The binder covers a patch of loops, edged by strand and helix, on a NADAR domain-containing protein. The patch mixes rings and small greasy side chains with polar and charged groups. The binder is an antibody Fv, numbered sequentially along each chain. Every structure and outcome here comes from computer models and their evaluation, not from experiment.

Target sequence: MEKFTFFYRSQSPFSQWYPSVFIVDGVEFNCAEQYMMFKKAQLFGDEEAASKIMQAPTPREQKARGRSVRGFDQALWEANCRQFVYDGNYAKFTQNPNLLKHLLKTKGTTLVEASPTDTIWGVGLAETDARIRYRKSWRGTNWLGEILTRLREDAQQKEEQPS

Starting design: VH: QVQLVQSGAEVKKPGSSVKVSCKASGGSLSRYYFSWVRQAPGQGLEWMGGIFLILDITNYAQKFQGRVTITADESTSTAYMELSSLRSEDTAVYYCARREVFGKKFGFDYWGRGTLVTVSS VL: DIQMTQSPSTLSASVGDRVTITCRASEGAVILLAWYQQKPGKAPKLLIYKASNLQSGVPSRFSGSRSGTEFTLTISSLQPDDFATYYCQQSNFESQTFGGGTKVEIK

Folding the sequences together gives this model.
């Protein structure tokens, strides 16, 4: 029987908005949202948006500036965004041991973003909705939860088979 | 210019509780992480917990979990720390301090002057 | 919570001496380490953030460095104003753990 670990909103360590400092290719980020929005701006060649995202201190401001990225193409974004989210979270969790501990403690479960409104990154259901306990009843694809579950398994393999 | 103004000294009996306030003047309460740090006479600094209103986050040091409650009132720009079941070893100066969360600087750059709490029978 | 082991607990030194204080974290790489100076009867003052960045208004004789889980505060030439107690402090956002302190006394 599949077991779930539910998370929602920025107070969860699994949220893209949770405060976390990490470095990718010499660039410092203050949360996973900032990385995702920065990579979005780079994907579409919008250097002004990339700069404004790095100057925006809060995830809300970073997301807002990511929404105004010029040259946006939905298909190209969808082809790349899950890899960007994986890469940002990989750096976030591997560079912050307390966060990695939170992730590893979810062993044996599938992580699920219990967002009542997000049907892409979450499941479109609140944690209090009984339907959330059954994958077939989900109203979203849970891309963030699936990425974090995959990342946990990748991190577990590295700890068991260091090379 | 930001100032953290704390409530005055208190004398308490063992078993009671104390609530210390910290008012942030000249700045927003919600954009900063506010912590409570205590120092017993002749001892080092001890973090008790903190609050970050923008993300609705409250953290407590493991030692104080269950005895400390940290709250804030954004309309008055005031943070509070309440410590219950007081003992004589809780006699200390209690500081509030703030730091940025999402900025480039990650240290407590503003501190209150401290509130002496004395627990004696 | 991450444990911070700070040494020495007390250090006697003369004006002009090079002073080194160390903190060791119980867990892996900690990026958010700060150093504070505290004088009797006063609140701590931030000196160094993110292990090696000097806070605005702090004299350049103060510096911080890191090697693995070990962090070092150095005062290159001790001045009369530097006799104080020094604390390291880590942050992983969830906790803000202080070291035990180092009292720097006049020799």
């Amino acid at each position: 029987m599949e077991k779930f670990t539910f998370f929602y909103r920025s107070q969860s360590p699994f949220s893209q908005w949770y405060p976390s400092v990490f470095i990718v290719d010499g660039v410092e980020f203050n949360c996973a949202e900032q990385y995702m929005m920065f990579k979005k701006a780079q994907l579409f060649g919008d250097e002004e948006a990339a700069s404004k995202i790095m100057q925006a201190p809060t995830p809300r401001e970073q997301k807002a500036r990511g929404r105004s990225v010029r040259g946006f193409d939905q298909a190209l974004w969808e082809a790349n965004c899950r890899q960007f989210v994986y890469d940002g979270n990989y750096a976030k969790f591997t560079q912050n041991p307390n966060l990695l501990k939170h992730l590893l403690k979810t062993k044996g479960t599938t992580l699920v973003e219990a967002s009542p409104t997000d049907t892409i990154w979450g499941v479109g259901l609140a944690e209090t909705d009984a339907r959330i306990r059954y994958r077939k009843s989900w109203r979203g694809t849970n891309w963030l939860g699936e990425i974090l579950t995959r990342l946990r398994e990748d991190a577990q393999q590295k700890e068991e088979q260091p090379s | 210019q930001v100032q953290l103004v704390q409530s005055g000294a208190e004398v308490k009996k063992p078993g009671s509780s104390v609530k210390v306030s910290c008012k942030a003047s000249g700045g927003s309460l919600s954009r900063y992480y506010f912590s409570w740090v205590r120092q017993a006479p002749g001892q080092g600094l001890e973090w008790m917990g903190g609050i970050f209103l923008i993300l609705d986050i409250t953290n407590y040091a493991q030692k104080f979990q269950g005895r400390v409650t940290i709250t804030a009132d954004e309309s008055t720009s005031t943070a509070y720390m309440e410590l219950s079941s007081l003992r004589s070893e809780d006699t200390a100066v209690y500081y509030c301090a703030r730091r940025e969360v999402f900025g480039k600087k990650f240290g407590f750059d503003y501190w209150g002057r401290g509130t002496l709490v004395t627990v004696s029978s | 919570d991450i444990q911070m082991t700070q040494s020495p607990s007390t250090l006697s030194a003369s004006v002009g001496d090079r002073v080194t204080i160390t903190c060791r974290a119980s867990e892996g790489a900690v990026i958010l380490l700060a150093w504070y100076q505290q004088k009797p009867g006063k609140a701590p003052k931030l000196l160094i953030y993110k292990a090696s960045n000097l806070q605005s208004g702090v004299p350049s004789r103060f510096s911080g460095s890191r090697s693995g889980t070990e962090f070092t505060l150095t005062i290159s030439s001790l001045q009369p104003d530097d006799f104080a107690t020094y604390y390291c402090q880590q942050s992983n956002f969830e906790s803000q753990t202080f070291g035990g302190g180092t009292k720097v006394e006049i020799k």

At the outset, the heavy chain lies against the target's Ser10, Gln11, Tyr18, Pro19, Val21, Asn30 and Pro57 to Pro59. The light chain shares some of this surface and reaches target Glu28, Asn98, Lys101 and His102. Each mutant is built from and compared with the template, meaning the best design so far.

Problem: What happens with heavy-chain V101W and light-chain N92T?

Solution: The mutant ranks far worse. In CDR-H3, tryptophan packs on target Pro19 as valine did, adding bulk but no new partner. In CDR-L3, threonine still touches target Asn98, but the backbone hydrogen bond to it disappears. Either change could be responsible.

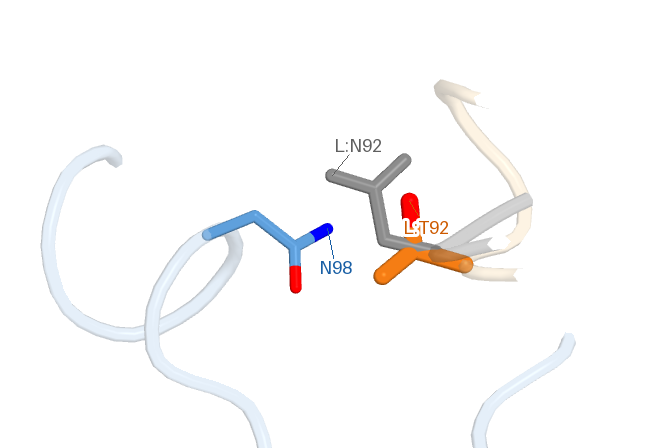
Light-chain N92T is shown beside target Asn98, with the old side chain gray, the new one orange and the target blue. Here and below, any dashes link polar atoms that lie close in one sampled model; the text goes by what most predictions agree on, which may be fewer bonds.

Problem: How do heavy-chain L55T and I57V, both in CDR-H2, fare?

Solution: They rank far worse, and no reliable binding pose emerges. In the template, Leu55 rests on target Ser10 and Pro19, and Ile57 on target Gln11 and Tyr18. Both replacements are shorter and may fail to reach those surfaces.

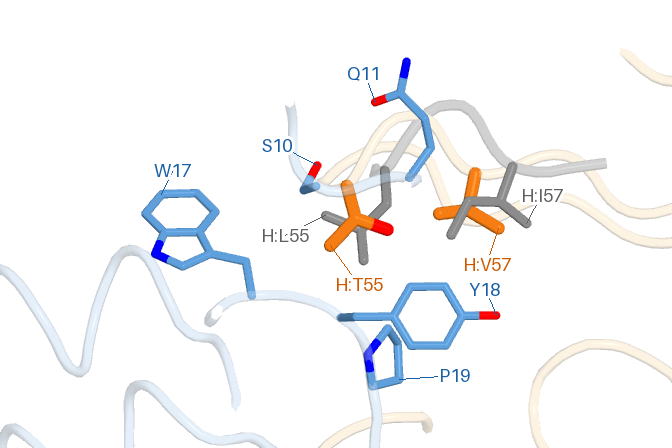
Heavy-chain L55T and I57V are shown with target Ser10, Gln11, Trp17, Tyr18 and Pro19.

Problem: What follows from heavy-chain F102I with light-chain G28A and A29W?

Solution: This mutant also ranks far worse, its placement uncertain. Heavy-chain Phe102 ordinarily lies among target Pro19, Asn30, Pro57, Thr58 and Pro59, and isoleucine lacks its broad, flat face. The two CDR-L1 residues only graze the area around target Pro97, though enlarging them could crowd it.

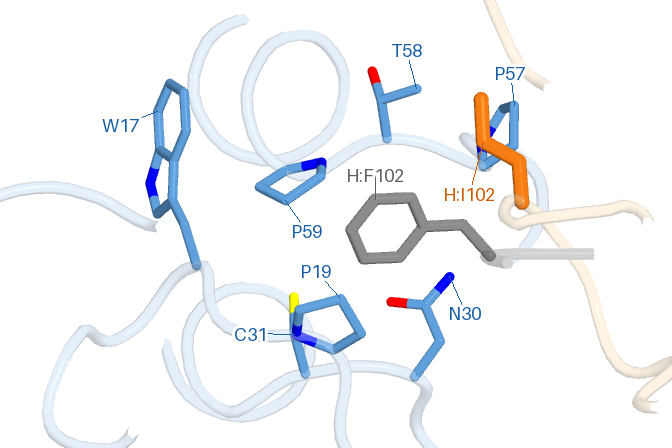
Heavy-chain F102I, overlaid on the earlier pose, is shown with target Pro19, Asn30 and Pro57 to Pro59.

Problem: Where do heavy-chain L55F and V101P plus light-chain E94V lead?

Solution: The result ranks far worse and cannot be docked with confidence. Both heavy-chain changes alter neighbors of target Pro19, and proline also constrains the backbone. Valine cannot make light-chain Glu94's hydrogen bonds to target Asn98 and His102. The effects cannot be separated.

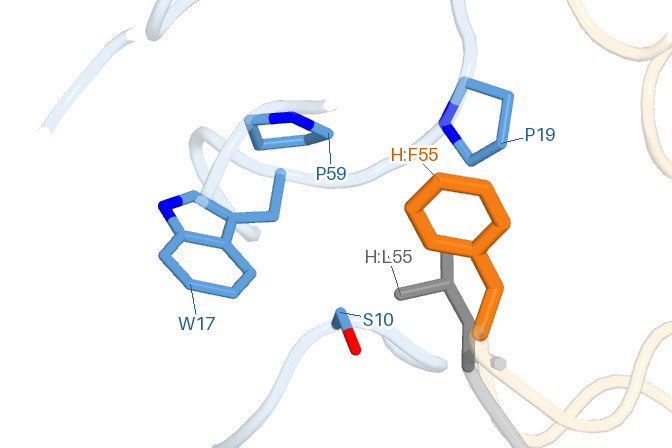
Heavy-chain L55F, overlaid on the earlier pose, is shown with target Ser10, Trp17, Pro19 and Pro59.

Problem: What about heavy-chain L55W and V101T with light-chain F93R?

Solution: The ranking is far worse, with no dependable pose. All three original residues touch target Pro19, and light-chain Phe93 also meets target Tyr18. Adding bulk, a hydroxyl and a charge together plausibly spoils the fit around these rings.

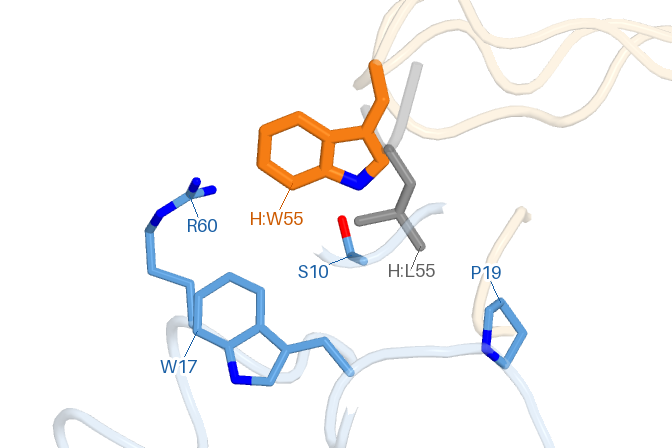
Heavy-chain L55W, overlaid on the earlier pose, is shown with target Ser10, Trp17, Pro19 and Arg60.

Problem: How does heavy-chain L55V combine with light-chain I31G and E94F?

Solution: The combination ranks far worse, and the pose is unresolved. Valine shortens the reach toward target Ser10 and Pro19, glycine removes a side chain that brushes target Val21, and phenylalanine gives up Glu94's hydrogen bonds. Several small losses may add up.

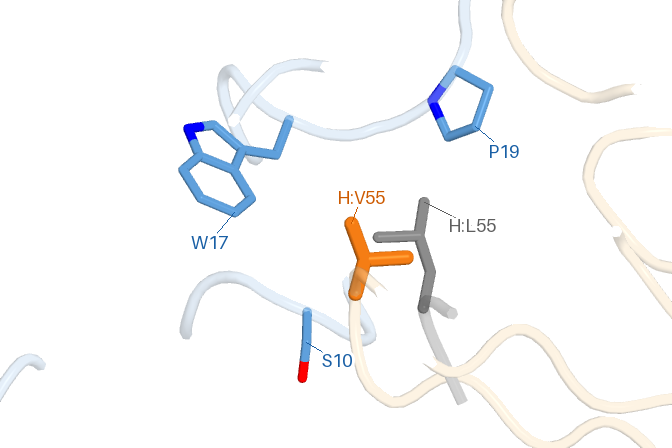
Heavy-chain L55V is shown with target Ser10, Trp17 and Pro19.

Problem: What is the effect of heavy-chain F102S and light-chain K50H?

Solution: Far worse is how this pair ranks, without a trustworthy pose. Serine is too small to replace the ring among the target's prolines. In CDR-L2, histidine is shorter than lysine and mostly neutral, so it probably cannot keep the salt bridge to target Glu28.

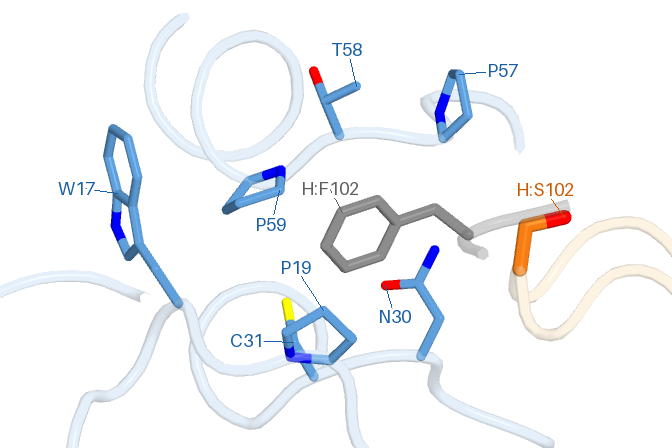
Heavy-chain F102S is shown with target Pro19, Asn30 and Pro57 to Pro59.

Problem: How does a mutant carrying heavy-chain L55N and F102L and light-chain N92I compare?

Solution: It ranks far worse and finds no settled position. Leucine keeps heavy-chain 102 greasy but not aromatic. Meanwhile, an amide replaces a hydrocarbon beside target Ser10 and Pro19, and the reverse happens beside target Asn98. No single change can be blamed.

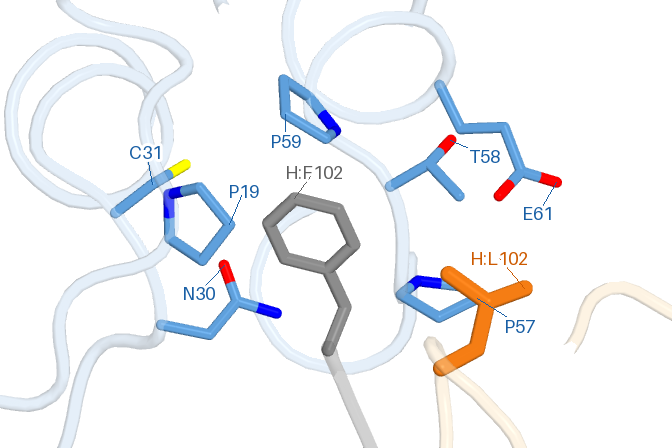
Heavy-chain F102L, overlaid on the earlier pose, is shown with target Pro19, Asn30 and Pro57 to Pro59.

Problem: What comes of heavy-chain L55H and light-chain V30P?

Solution: This mutant ranks better and becomes the template, carrying both changes forward. His55 keeps the contact with target Ser10 but loses Pro19, and neither valine nor proline at light-chain 30 touches the target consistently. The contacts do not explain the gain, though proline may stiffen CDR-L1.

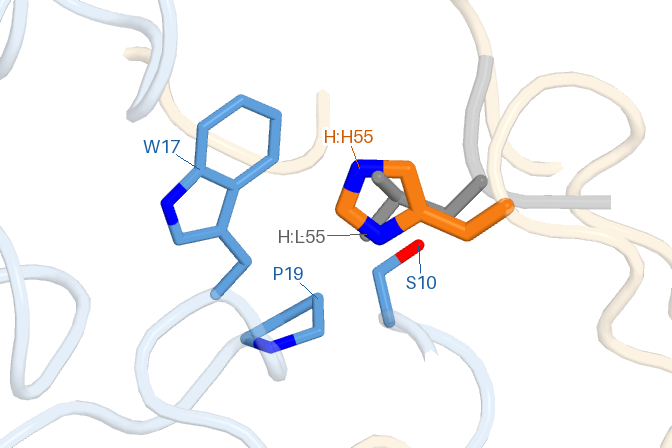
Heavy-chain L55H is shown with target Ser10, Trp17 and Pro19.

Problem: What do light-chain A29N, N92E and E94S do together?

Solution: They rank better, and all three enter the template. Where Asn92 engaged only target Asn98, Glu92 packs along Asn96 to Asn98 and hydrogen bonds to Asn98 and to the backbone of Asn98 and Leu99. A carboxylate suits the free backbone NH groups typical of a helix's start, a likely contribution, although it is not tested alone.

Ser94 trades the bonds to target Asn98 and His102 for packing on Tyr18, and Asn29 newly skims target Thr94, Gln95 and Pro97. Heavy-chain His55 now reaches target Pro59, Ile57 reaches Pro19, and Asn59 hydrogen bonds to Tyr18.

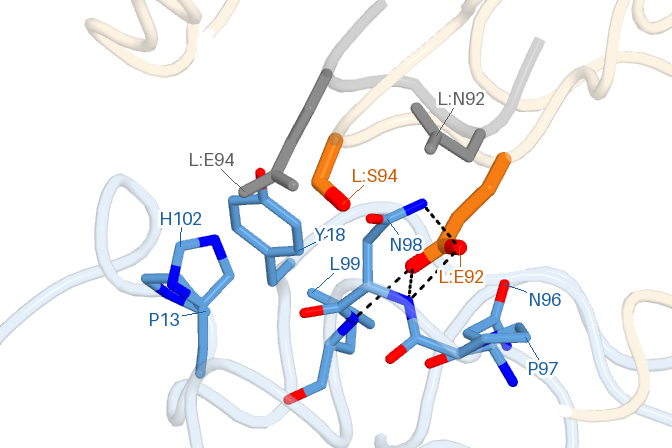
Light-chain N92E and E94S are shown with target Tyr18, Asn96 to Leu99 and His102.

Problem: What happens with heavy-chain H55L and F102Y and light-chain E92R?

Solution: The mutant ranks far worse, and its pose becomes unclear. Arginine reverses the charge that accepted hydrogen bonds from the target's helix, making it a reasonable suspect. However, His55's fit against target Ser10 and Pro59 is also altered, and the ring beside Pro19 gains a hydroxyl.

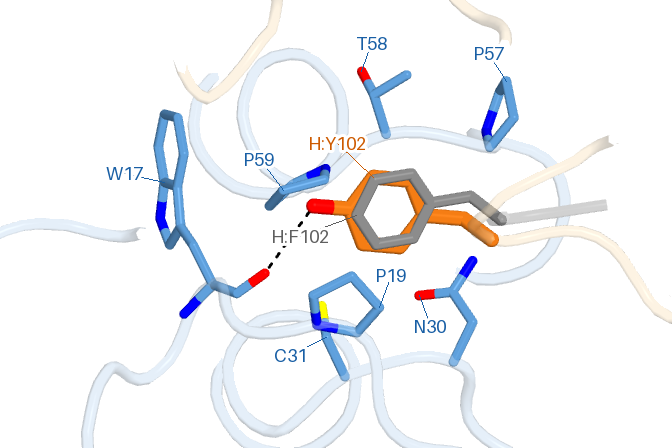
Heavy-chain F102Y is shown with target Trp17, Pro19, Asn30 and Pro57 to Pro59.

Problem: How does CDR-H3 respond to heavy-chain V101F and F102H?

Solution: The design ranks far worse. Phe101 spreads from target Pro19 onto Ser20 and Val21, but His102 exchanges all of phenylalanine's contacts for a hydrogen bond to the backbone of target Pro57. Heavy-chain His55 shifts from target Ser10 to Pro19, and Asn59 releases Tyr18. The new contacts apparently do not repay these losses.

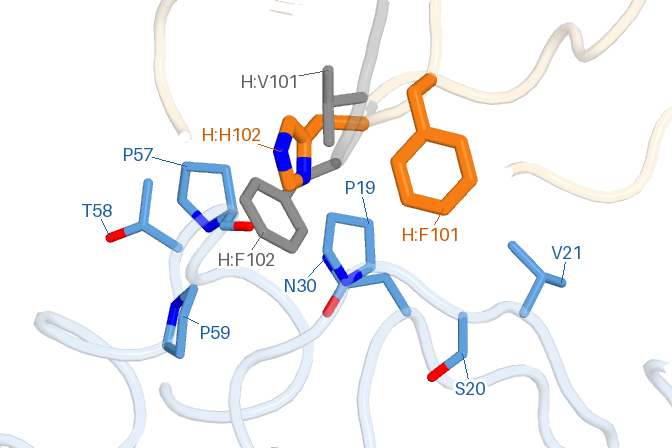
Heavy-chain V101F and F102H are shown with target Pro19 to Val21, Asn30 and Pro57 to Pro59.

Problem: Where do heavy-chain F52P and I57F with light-chain S95L stand?

Solution: They rank far worse. Pro52 loses phenylalanine's contact with target Pro19 and may distort CDR-H2. Phe57 adds target Ser10 to isoleucine's partners, while Leu95 touches Asn98 as serine did. Light-chain Ser94 gains a hydrogen bond to target Asn98, but Ile2 loses one; packing on target Pro59 and Lys101 also diminishes.

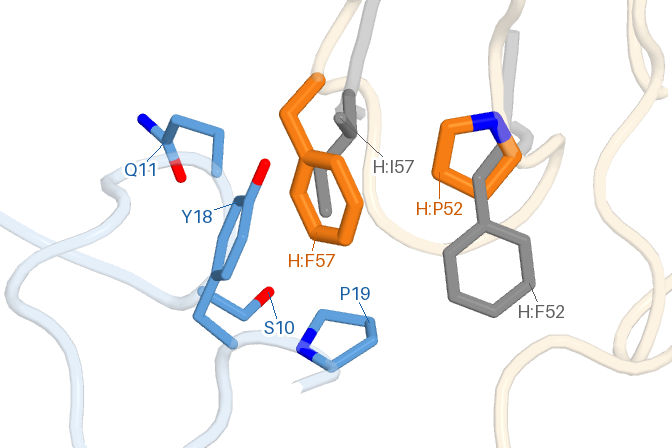
Heavy-chain I57F and F52P are shown with target Ser10, Gln11, Tyr18 and Pro19.

Problem: What results from heavy-chain F34Y and light-chain I31L?

Solution: The mutant ranks about the same, and the template stays. Heavy-chain 34, in CDR-H1, has no lasting target contact either way. Leu31 covers target Val21, Phe22 and Ile23 as isoleucine does, dropping only Gln95, which suggests this strand edge accepts either shape.

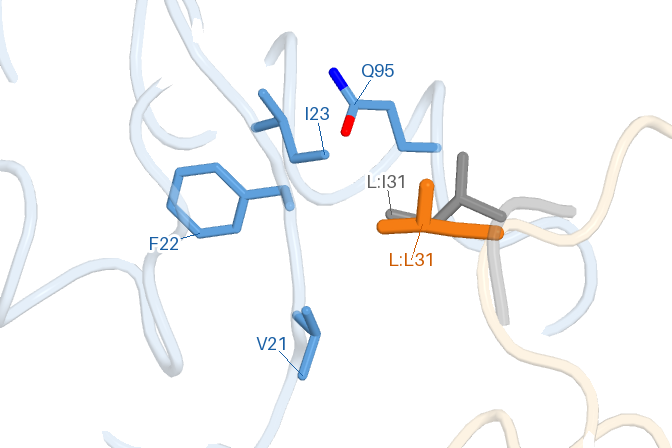
Light-chain I31L is shown with target Val21, Phe22, Ile23 and Gln95.

Problem: How do heavy-chain F102Y and K105I with light-chain S94D perform?

Solution: They rank worse. Tyr102 keeps the ring's contacts, adds target Thr58 and hydrogen bonds to the backbone of Trp17; heavy-chain 105 remains without steady contact. Asp94 only brushes target Tyr18, where serine packed, and heavy-chain Asn59 loses its bond there. Light-chain Asn29 gains hydrogen bonds to target Val21 and Asn96, while other packing shifts. The looser hold on Tyr18 may outweigh the gains.

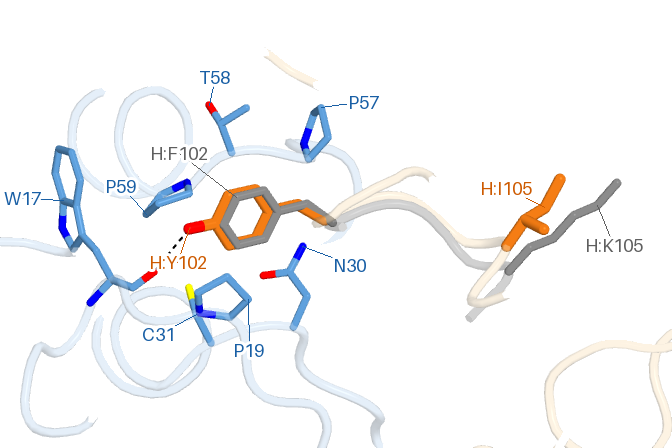
Heavy-chain F102Y and K105I are shown with target Trp17, Pro19, Asn30 and Pro57 to Pro59.

The best design overall carries heavy-chain L55H and light-chain A29N, V30P, N92E and E94S. It ranks far better than the start, with a confidently predicted interface.

Final design: VH: QVQLVQSGAEVKKPGSSVKVSCKASGGSLSRYYFSWVRQAPGQGLEWMGGIFLIHDITNYAQKFQGRVTITADESTSTAYMELSSLRSEDTAVYYCARREVFGKKFGFDYWGRGTLVTVSS VL: DIQMTQSPSTLSASVGDRVTITCRASEGNPILLAWYQQKPGKAPKLLIYKASNLQSGVPSRFSGSRSGTEFTLTISSLQPDDFATYYCQQSEFSSQTFGGGTKVEIK

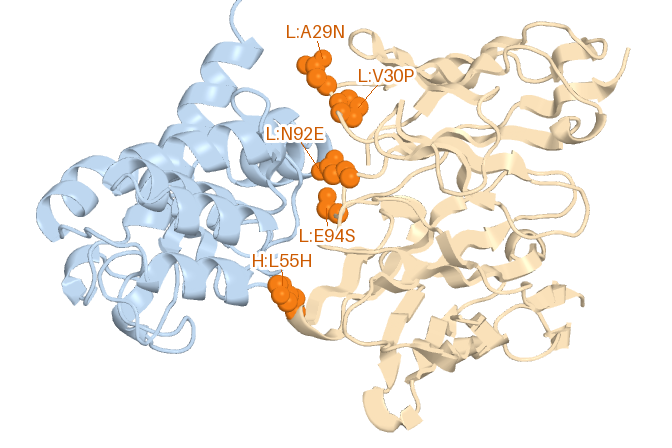
The final complex shows the target in pale blue, the binder in pale orange and the changed side chains as orange spheres.

The predictions favor nonpolar side chains around target Tyr18 and Pro19: heavy-chain Phe52, Ile57, Val101 and Phe102, and light-chain Phe93. Every mutant replacing Phe102 ranks lower, although each has other changes too. Heavy-chain His55 fits beside target Ser10 and Pro59, while heavy-chain Asn59 and the small light-chain Ser94 attend to Tyr18. Target Val21 takes greasy partners: heavy-chain Phe106, light-chain Leu32, and isoleucine or leucine at light-chain 31.

Toward the edges, the models favor light-chain Glu92 at the helix bearing target Asn98 and Leu99, with light-chain Ile2 and Pro30 against Pro97. Salt bridges join light-chain Lys50 to target Glu28 and light-chain Glu27 to target Lys101. The predictions argue against combinations that shrink or crowd the residues around Pro19, remove these charges, or trade broad packing for a lone hydrogen bond.